The target is the endoribonuclease MazF from Bacillota.

Target sequence: MMRRGDVYLADLSPVQGSEQGGIRPVVIIQNDTGNKYSPTVIVAAITGRINKAKIPTHVEIEKSKYKLDKDSVILLEQIRTLDKNRLKEKLTYLSDKKMKEVNNAIDISLGLHTIRSHKA

Starting nanobody, numbered sequentially along the chain: EVKLVESGGGLVQPGGSLRLSCAASGFSILYAEMGWYRQTPGKQRDLVADIDDFGFTGYGDSVKGRFTISRDNTKNTVYLQMNSLKPEDTAVYYCAAYRWGIIDKDYWGQGTQVTVSS

Co-folded model of the target and the binder:
């Protein structure tokens, strides 16, 4: 049902169902085997902003291309594991090209390039 | 009832400073994207600065380096520190809040006048 690269609204508040508003878009970055069988999902947070980020762990997405309320940024340093019942409405999905940018940002955020370089 | 109340506007000389405050009630700013906009008569509201719940900030090109947005979640308040003010900064300044998943809900304050003149 859900796939890696899907964008959902998710409840990130400490207490699920709070009327305080902890709802925001997230992108699914978990592999699809986990998406099928796990009770949890791994996501990265999405936020709105008015200026382009020049940070390598941030990936920009245009509202008009992905049917979002505003130009947004995927924050690959804001990775979380969520219970699947915190996912609400699917908003859109990212292209394969955009997901390649996401994959590179994940590698940077998790130090995978540094670990490979250092250990090799 | 959602309410945003701006304060701290006024008359200031060029090169001066002002600090605007936006007190929110009826909702918590903890998970909201907050912003300051300004408007001169006959023009659209321009985004001046915004801040999200992760603390990332953005600024319009004309104010970058001079203005600083901040938030105090314990006081449910957002601030705009305006330094090195210029006559072109004269406008009504509005506080705004946006909450994802709330259809058609940009919340706006009533505005506070900032006037920069000799």
């Amino acid at each position: 049902m859900m796939r890696r690269g899907d964008v959902y609204l998710a409840d990130l508040s400490p207490v699920q169902g709070s009327e305080q508003g902890g709802i925001r878009p997230v992108v699914i970055i978990q592999n699809d085997t986990g998406n099928k069988y796990s009770p949890t999902v791994i996501v990265a947070a999405i936020t709105g902003r008015i200026n382009k980020a020049k940070i390598p762990t941030h990936v920009e997405i245009e509202k008009s291309k992905y049917k979002l309320d505003k130009d947004s940024v995927i924050l690959l340093e804001q990775i979380r594991t969520l219970d699947k019942n915190r996912l609400k409405e699917k908003l859109t999905y990212l292209s394969d090209k955009k997901m390649k940018e996401v994959n590179n940002a994940i590698d940077i955020s998790l130090g995978l390039h540094t670990i490979r370089s250092h250990k090799a | 009832e959602v309410k945003l109340v701006e304060s701290g506007g006024g008359l200031v000389q060029p090169g001066g400073s002002l600090r605007l405050s936006c007190a929110a009630s009826g909702f918590s700013i903890l998970y909201a994207e907050m912003g300051w906009y300004r408007q001169t008569p006959g023009k659209q509201r321009d985004l001046v600065a915004d801040i999200d719940d992760f603390g990332f900030t953005g600024y319009g090109d004309s104010v970058k380096g001079r203005f600083t947005i901040s938030r105090d979640n314990t006081k449910n308040t957002v601030y705009l520190q305006m330094n090195s003010l210029k006559p072109e900064d004269t406008a009504v300044y509005y506080c705004a809040a946006y909450r994802w998943g709330i259809i058609d809900k940009d919340y706006w304050g009533q505005g506070t006048q900032v006037t920069v003149s000799s």

Every structure and every change in binding described here is a computational prediction, not a measurement.

## Mutant 1: D53E

Asp53, in the binder's CDR2, forms a salt bridge with the target's Arg24. With glutamate there, predicted affinity falls, and the starting design remains the incumbent, the best so far. The mutant has no reliable modelled pose, but since the charge is unchanged, the extra length is the likely problem.

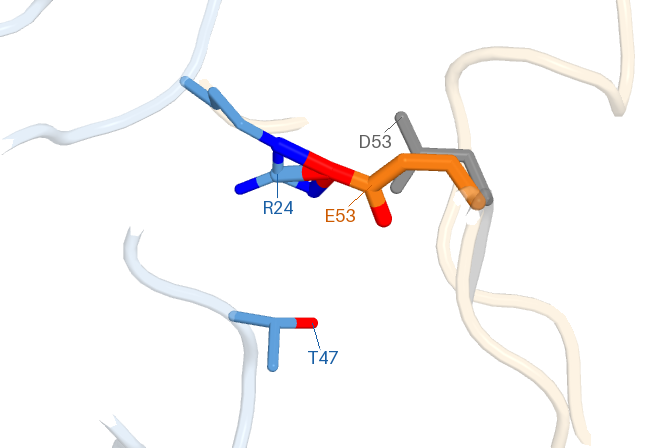
D53E near target Arg24 and Thr47, with the old side chain in gray, the new one in orange and target residues in blue. Each close-up shows one of several predicted models, with close polar atoms joined by dashes; only those that persist from model to model count as bonds in the text.

## Mutant 2: Y31F

Tyr31 in CDR1 rests against the target loop residues Ser13, Pro14, Gly21 and Gly22. Phenylalanine, which lacks only the hydroxyl, gives a predicted loss. The new pose is uncertain, and the old contacts, which include no hydrogen bond, do not explain the result.

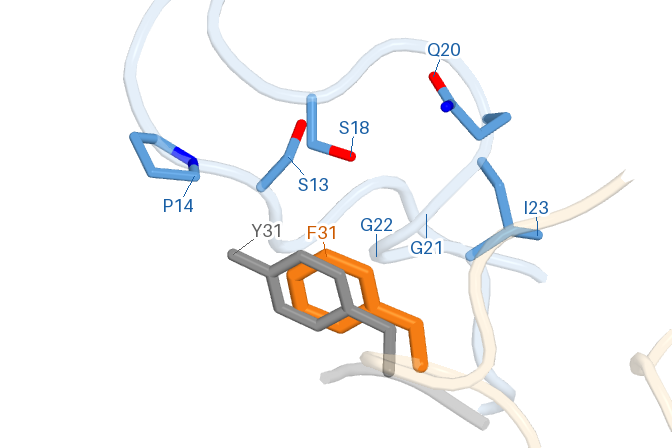
Y31F beside target Ser13, Pro14, Gly21 and Gly22.

## Mutant 3: Y31L/G58S

Leucine replaces the same loop-facing tyrosine, and serine replaces CDR2's Gly58, which grazes target Ile50 and Asn51. The pair is predicted to bind worse. It cannot be placed with confidence, and either losing a flat ring or crowding the glycine site could be responsible.

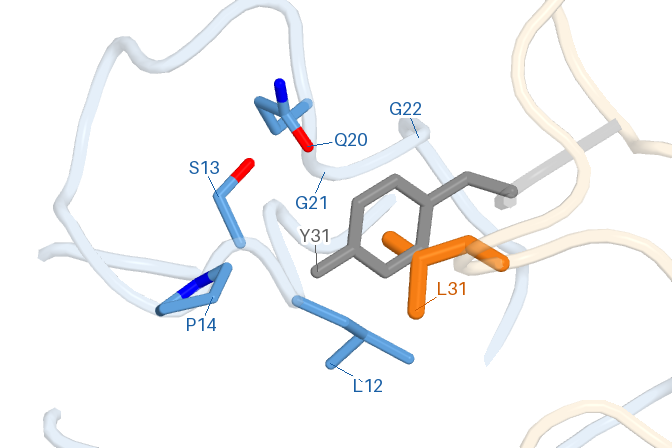
Y31L beside target Ser13, Pro14, Gly21 and Gly22.

## Mutant 4: Y31R/D52Y

Tyr31 becomes arginine, while CDR2's Asp52, hydrogen-bonded to target Thr47, becomes tyrosine. Predicted affinity is lower than the incumbent's. No dependable pose emerges, and since both replacements alter charge and shape, neither can be singled out.

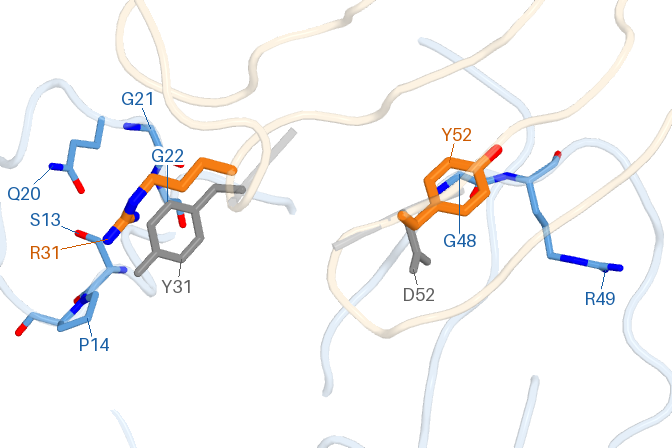
Y31R/D52Y laid onto the earlier design's pose, near target Ser13, Pro14, Gly48 and Arg49.

## Mutant 5: F56Y

Phe56 in CDR2 lies against target His58 and Leu75. Adding a hydroxyl brings a predicted gain, making this mutant the incumbent.

Tyr56 keeps both contacts, reaches target Lys52 and Ile55, and hydrogen-bonds to Glu77. Tyrosine probably suits this patch because its ring covers nonpolar surface while its tip meets a carboxylate. The gain comes although binder Leu47 leaves target Ile50 and binder Tyr59 loses its backbone hydrogen bond to target Asn51.

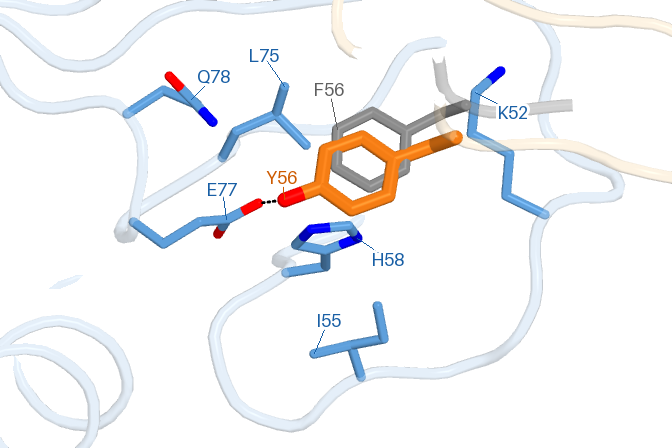
F56Y among target Lys52, Ile55, His58, Leu75 and Glu77.

## Mutant 6: Y98F

Tyr98 in CDR3 hydrogen-bonds to target Asp69 and leans on Lys70. Removing its hydroxyl leaves predicted affinity about the same, so the incumbent stays. Phe98 retains only the Lys70 contact, suggesting that the bond adds little. A polar group must give up water to bond across an interface, so its net benefit can be small.

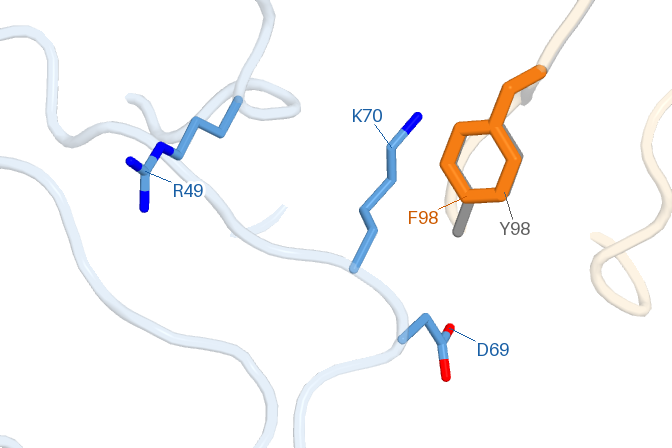
Y98F near target Arg49, Asp69 and Lys70.

## Mutant 7: G101L

Gly101 in CDR3 just brushes target Leu9 and Ile23. With leucine, the binder is predicted to bind worse. Leu101 only skims Ile23, so it may add hydrophobic bulk without burying it, or restrict a loop that needs glycine's flexibility. Contacts gained elsewhere, including binder Trp100 against target Thr47, apparently do not compensate.

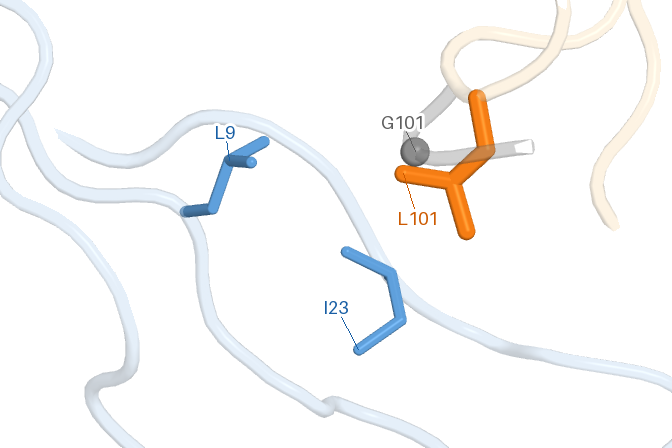
G101L near target Leu9 and Ile23.

## Mutant 8: G58H

Histidine replaces binder Gly58, which now lightly touches target Asn51 and Lys52. Predicted affinity falls steeply. The model finds no convincing pose, perhaps because a ring cannot fit so close to this target loop.

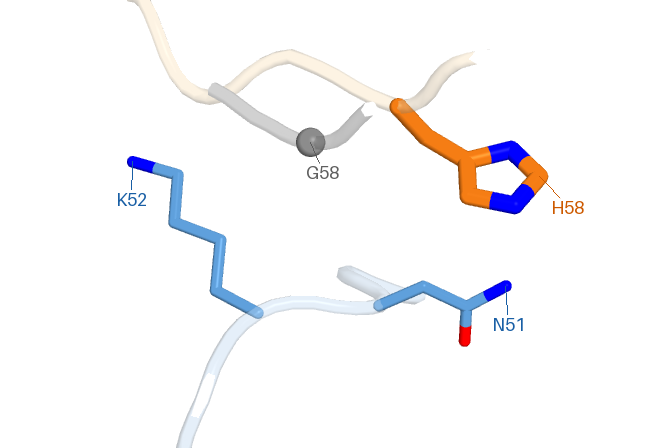
G58H beside target Asn51 and Lys52.

## Mutant 9: Y56E

Binder Tyr56, which spans target Lys52, Ile55, His58 and Leu75 and bonds to Glu77, becomes glutamate. The predicted loss is large. Its new contacts are uncertain, but glutamate removes the ring and would probably bring a negative charge near Glu77.

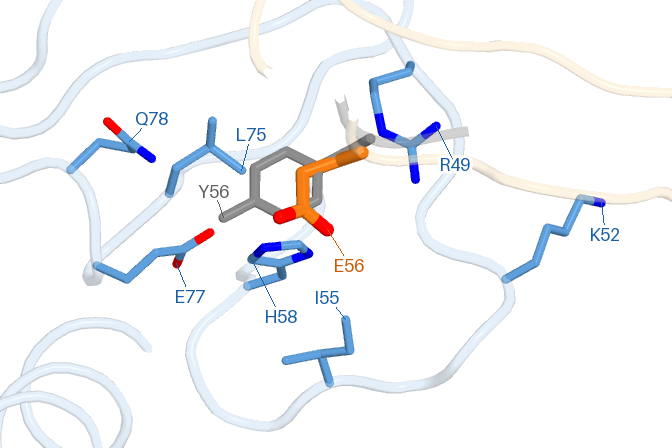
Y56E among target Lys52, Ile55, His58, Leu75 and Glu77.

## Mutant 10: F27W

Phe27 in CDR1 makes no lasting contact with the target. Enlarging it to tryptophan leaves predicted affinity essentially unchanged, and the replacement is not kept. Trp27 finds no steady partner either, which probably explains the indifference.

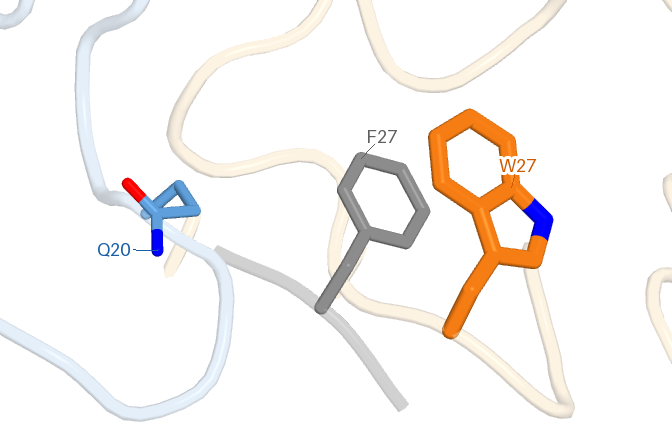
F27W with target Gln20.

## Mutant 11: Y31F/E33I

In CDR1, Tyr31 becomes phenylalanine and Glu33 becomes isoleucine. The tyrosine touches target Pro14, Gly21 and Gly22; the glutamate hydrogen-bonds to target Thr47 and the Gly48 backbone, and forms salt bridges with Arg49 and Lys70. Predicted affinity holds about level, and the incumbent stands.

Phe31 preserves the loop contacts, whereas Ile33 merely rests on Gly48. Binder Asp53 and Phe54 pick up target Thr47, and binder Tyr59 regains its backbone bond, though the binder's Tyr56 loses target Leu75 and its Tyr98 loses the bond to target Asp69. The new contacts may offset the lost ones.

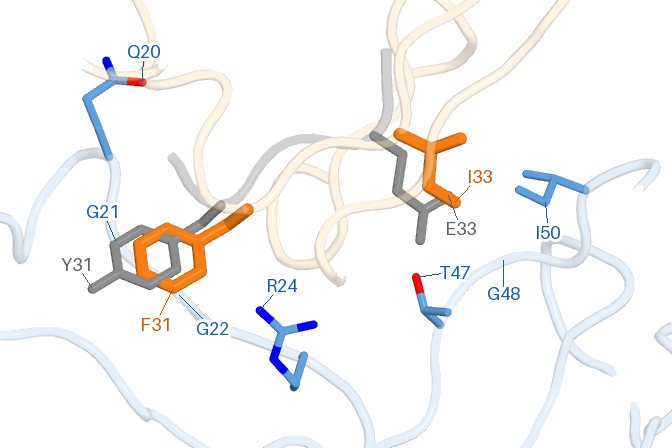
Y31F/E33I near target Gly21, Gly22, Thr47 and Gly48.

## Mutant 12: W100L

Trp100 in CDR3 lies against target Arg24, Pro25 and Lys70. The leucine mutant is predicted to bind far worse. It has no trustworthy pose; plausibly, leucine cannot match the broad indole face, which suits proline rings and the long stems of basic side chains.

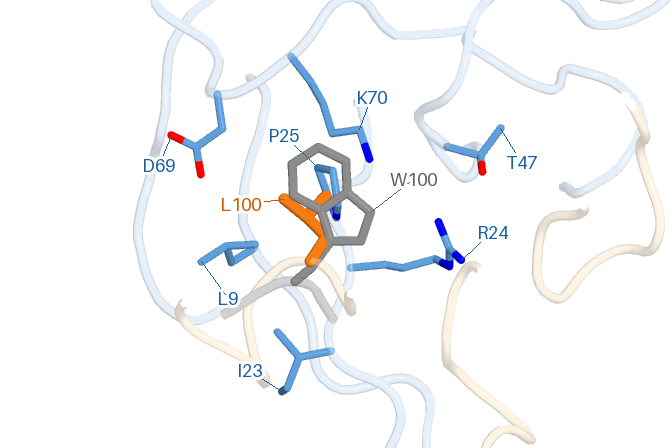
W100L laid onto the earlier design's pose, near target Arg24, Pro25 and Lys70.

## Mutant 13: Y56I

Isoleucine now replaces binder Tyr56 at the patch around target His58 and Glu77. Predicted affinity is much lower, and the pose is unresolved. Taken with the phenylalanine and glutamate variants, this suggests that hydrophobicity alone is insufficient and that the site prefers a ring, ideally with a hydrogen-bond donor.

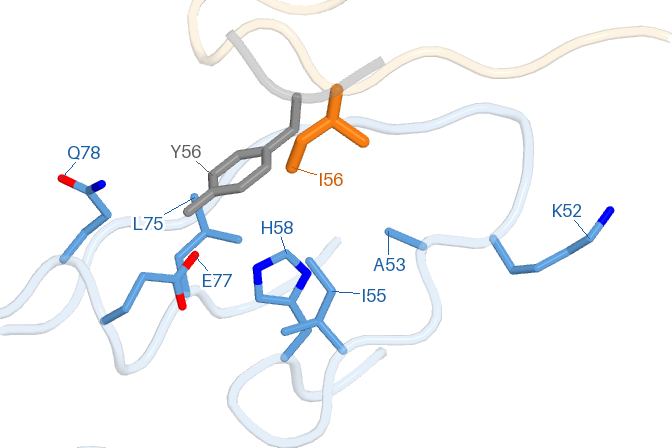
Y56I among target Lys52, Ile55, His58, Leu75 and Glu77.

## Mutant 14: Y31F/D50Q

Binder Tyr31, against target Pro14, Gly21 and Gly22, becomes phenylalanine, while CDR2's Asp50, against target Arg49, becomes glutamine. Predicted affinity rises, and both replacements join F56Y in the new incumbent.

Phe31 touches the two glycines. Gln50 meets target Ile50 and hydrogen-bonds to the Asn51 backbone, probably helped by its longer reach and its amide. Elsewhere, binder Phe54, Tyr59 and Lys105 gain contacts with target Thr47, Asn51 and Asp69 respectively, while binder Tyr56 loses target Leu75. This comparison alone cannot apportion the credit.

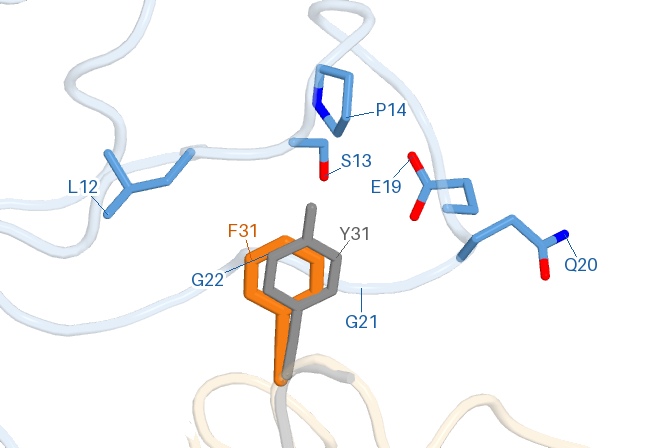
Y31F beside target Ser13, Pro14, Gly21 and Gly22.

## Mutant 15: Q50D

Binder Gln50, which contacts target Ile50 and the Asn51 backbone, returns to aspartate while Phe31 stays. The result is a predicted loss, so glutamine is retained.

Asp50 still touches Ile50 but lacks the backbone bond. Nearby contacts also shift, with binder Asp52 gaining bonds to target Thr47 and Lys52. This reversal isolates a benefit from Gln50, probably through its backbone bond, but does not show that Phe31 helps.

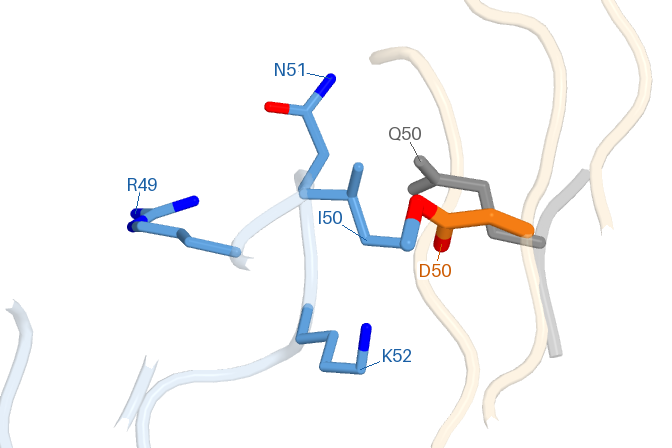
Q50D near target Arg49, Ile50, Asn51 and Lys52.

## Mutant 16: S28L/K105Y

Leucine replaces CDR1's Ser28, which grazes target Gln20, and tyrosine replaces CDR3's Lys105, which forms a salt bridge with target Asp69. Predicted affinity falls sharply. Leu28 settles against Gln20, while Tyr105 has no stable target contact. Losing the salt bridge without a substitute is a plausible cause, although neither replacement is tested alone.

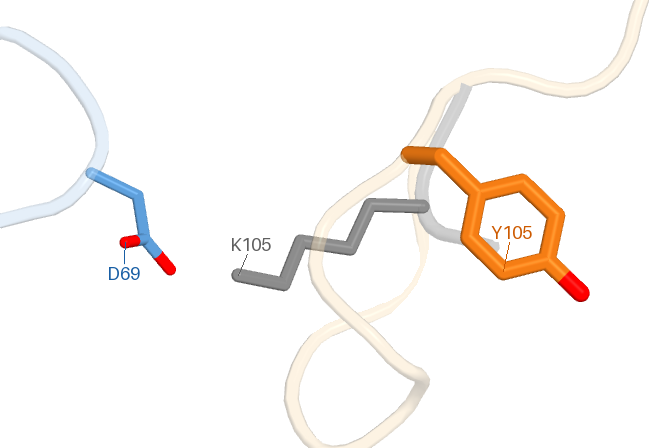
K105Y with target Asp69.

## Mutant 17: D104S

Asp104 in CDR3 has no consistent partner on the target. With serine there, the mutant is predicted to bind better and becomes the incumbent. Ser104 hydrogen-bonds to target Asp69, while binder Lys105 gives up its contacts with that residue. A small neutral donor probably approaches Asp69 more easily than another negative charge can.

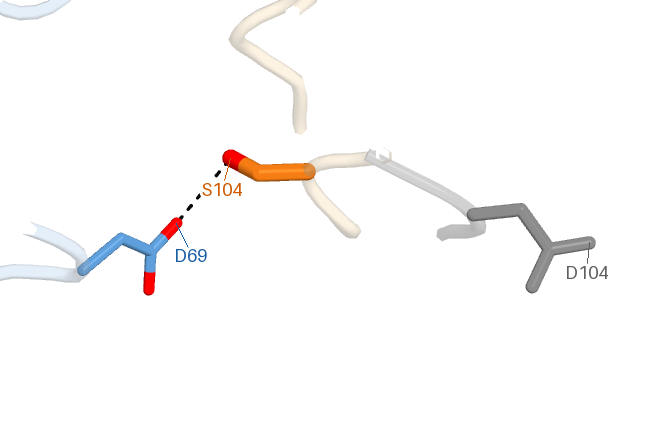
D104S near target Asp69, with the old binder laid onto the new pose.

## Mutant 18: S104H

Binder Ser104, hydrogen-bonded to target Asp69, becomes histidine. Predicted affinity is lower, so serine stays. His104 touches Asp69 without bonding to it, suggesting that a well-placed donor matters more here than bulk.

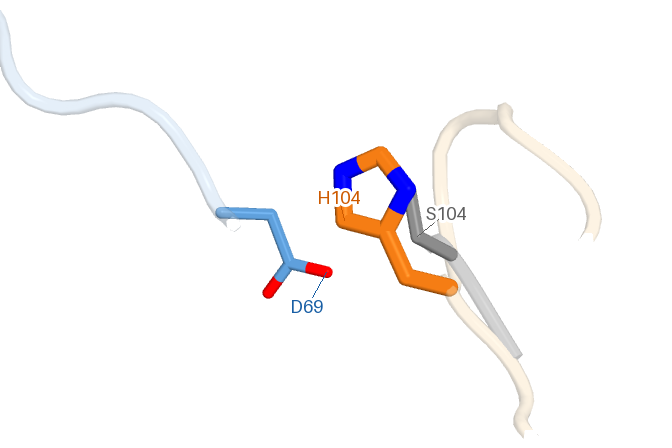
S104H beside target Asp69.

## What MazF wants from a binder

The best design overall is mutant 17, carrying Y31F/D50Q/F56Y/D104S. It is predicted to bind far better than the start, with moderate confidence in the modelled interface.

Final sequence: EVKLVESGGGLVQPGGSLRLSCAASGFSILFAEMGWYRQTPGKQRDLVAQIDDFGYTGYGDSVKGRFTISRDNTKNTVYLQMNSLKPEDTAVYYCAAYRWGIISKDYWGQGTQVTVSS

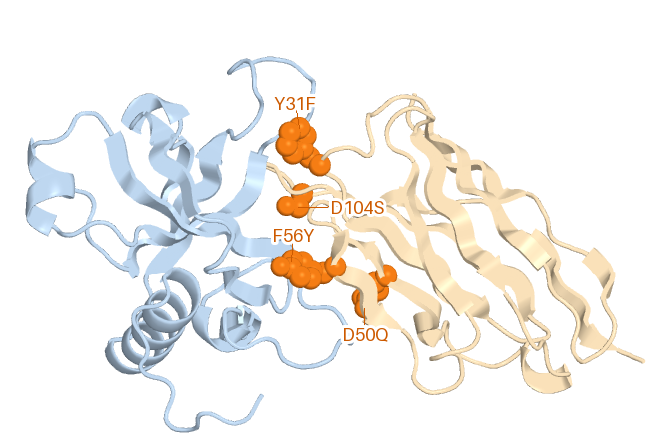
The final complex, with the target in pale blue, the binder in pale orange and side chains that differ from the start as orange spheres.

The predictions favor aromatic side chains at two sensitive binder positions: Tyr56, lying on target Lys52, Ile55 and His58 while bonding to Glu77, and Trp100, covering target Arg24, Pro25 and Lys70. Binder Phe54 also packs broadly, though it is never varied. At binder position 31, a ring faces target Gly21 and Gly22, with no evidence that phenylalanine beats tyrosine.

Among polar residues, the predictions favor Gln50 for the target's Asn51 backbone, the short Asp53 for target Arg24, and the small donor Ser104 for target Asp69. The binder's Tyr98 hydroxyl appears dispensable, as do its Glu33 salt bridges, at least alongside Y31F.

On the binder, they argue against losing the rings at 56 and 100, putting bulky residues in place of Gly58 or Gly101, lengthening Asp53, using aspartate at 50 or 104, and combining S28L with K105Y.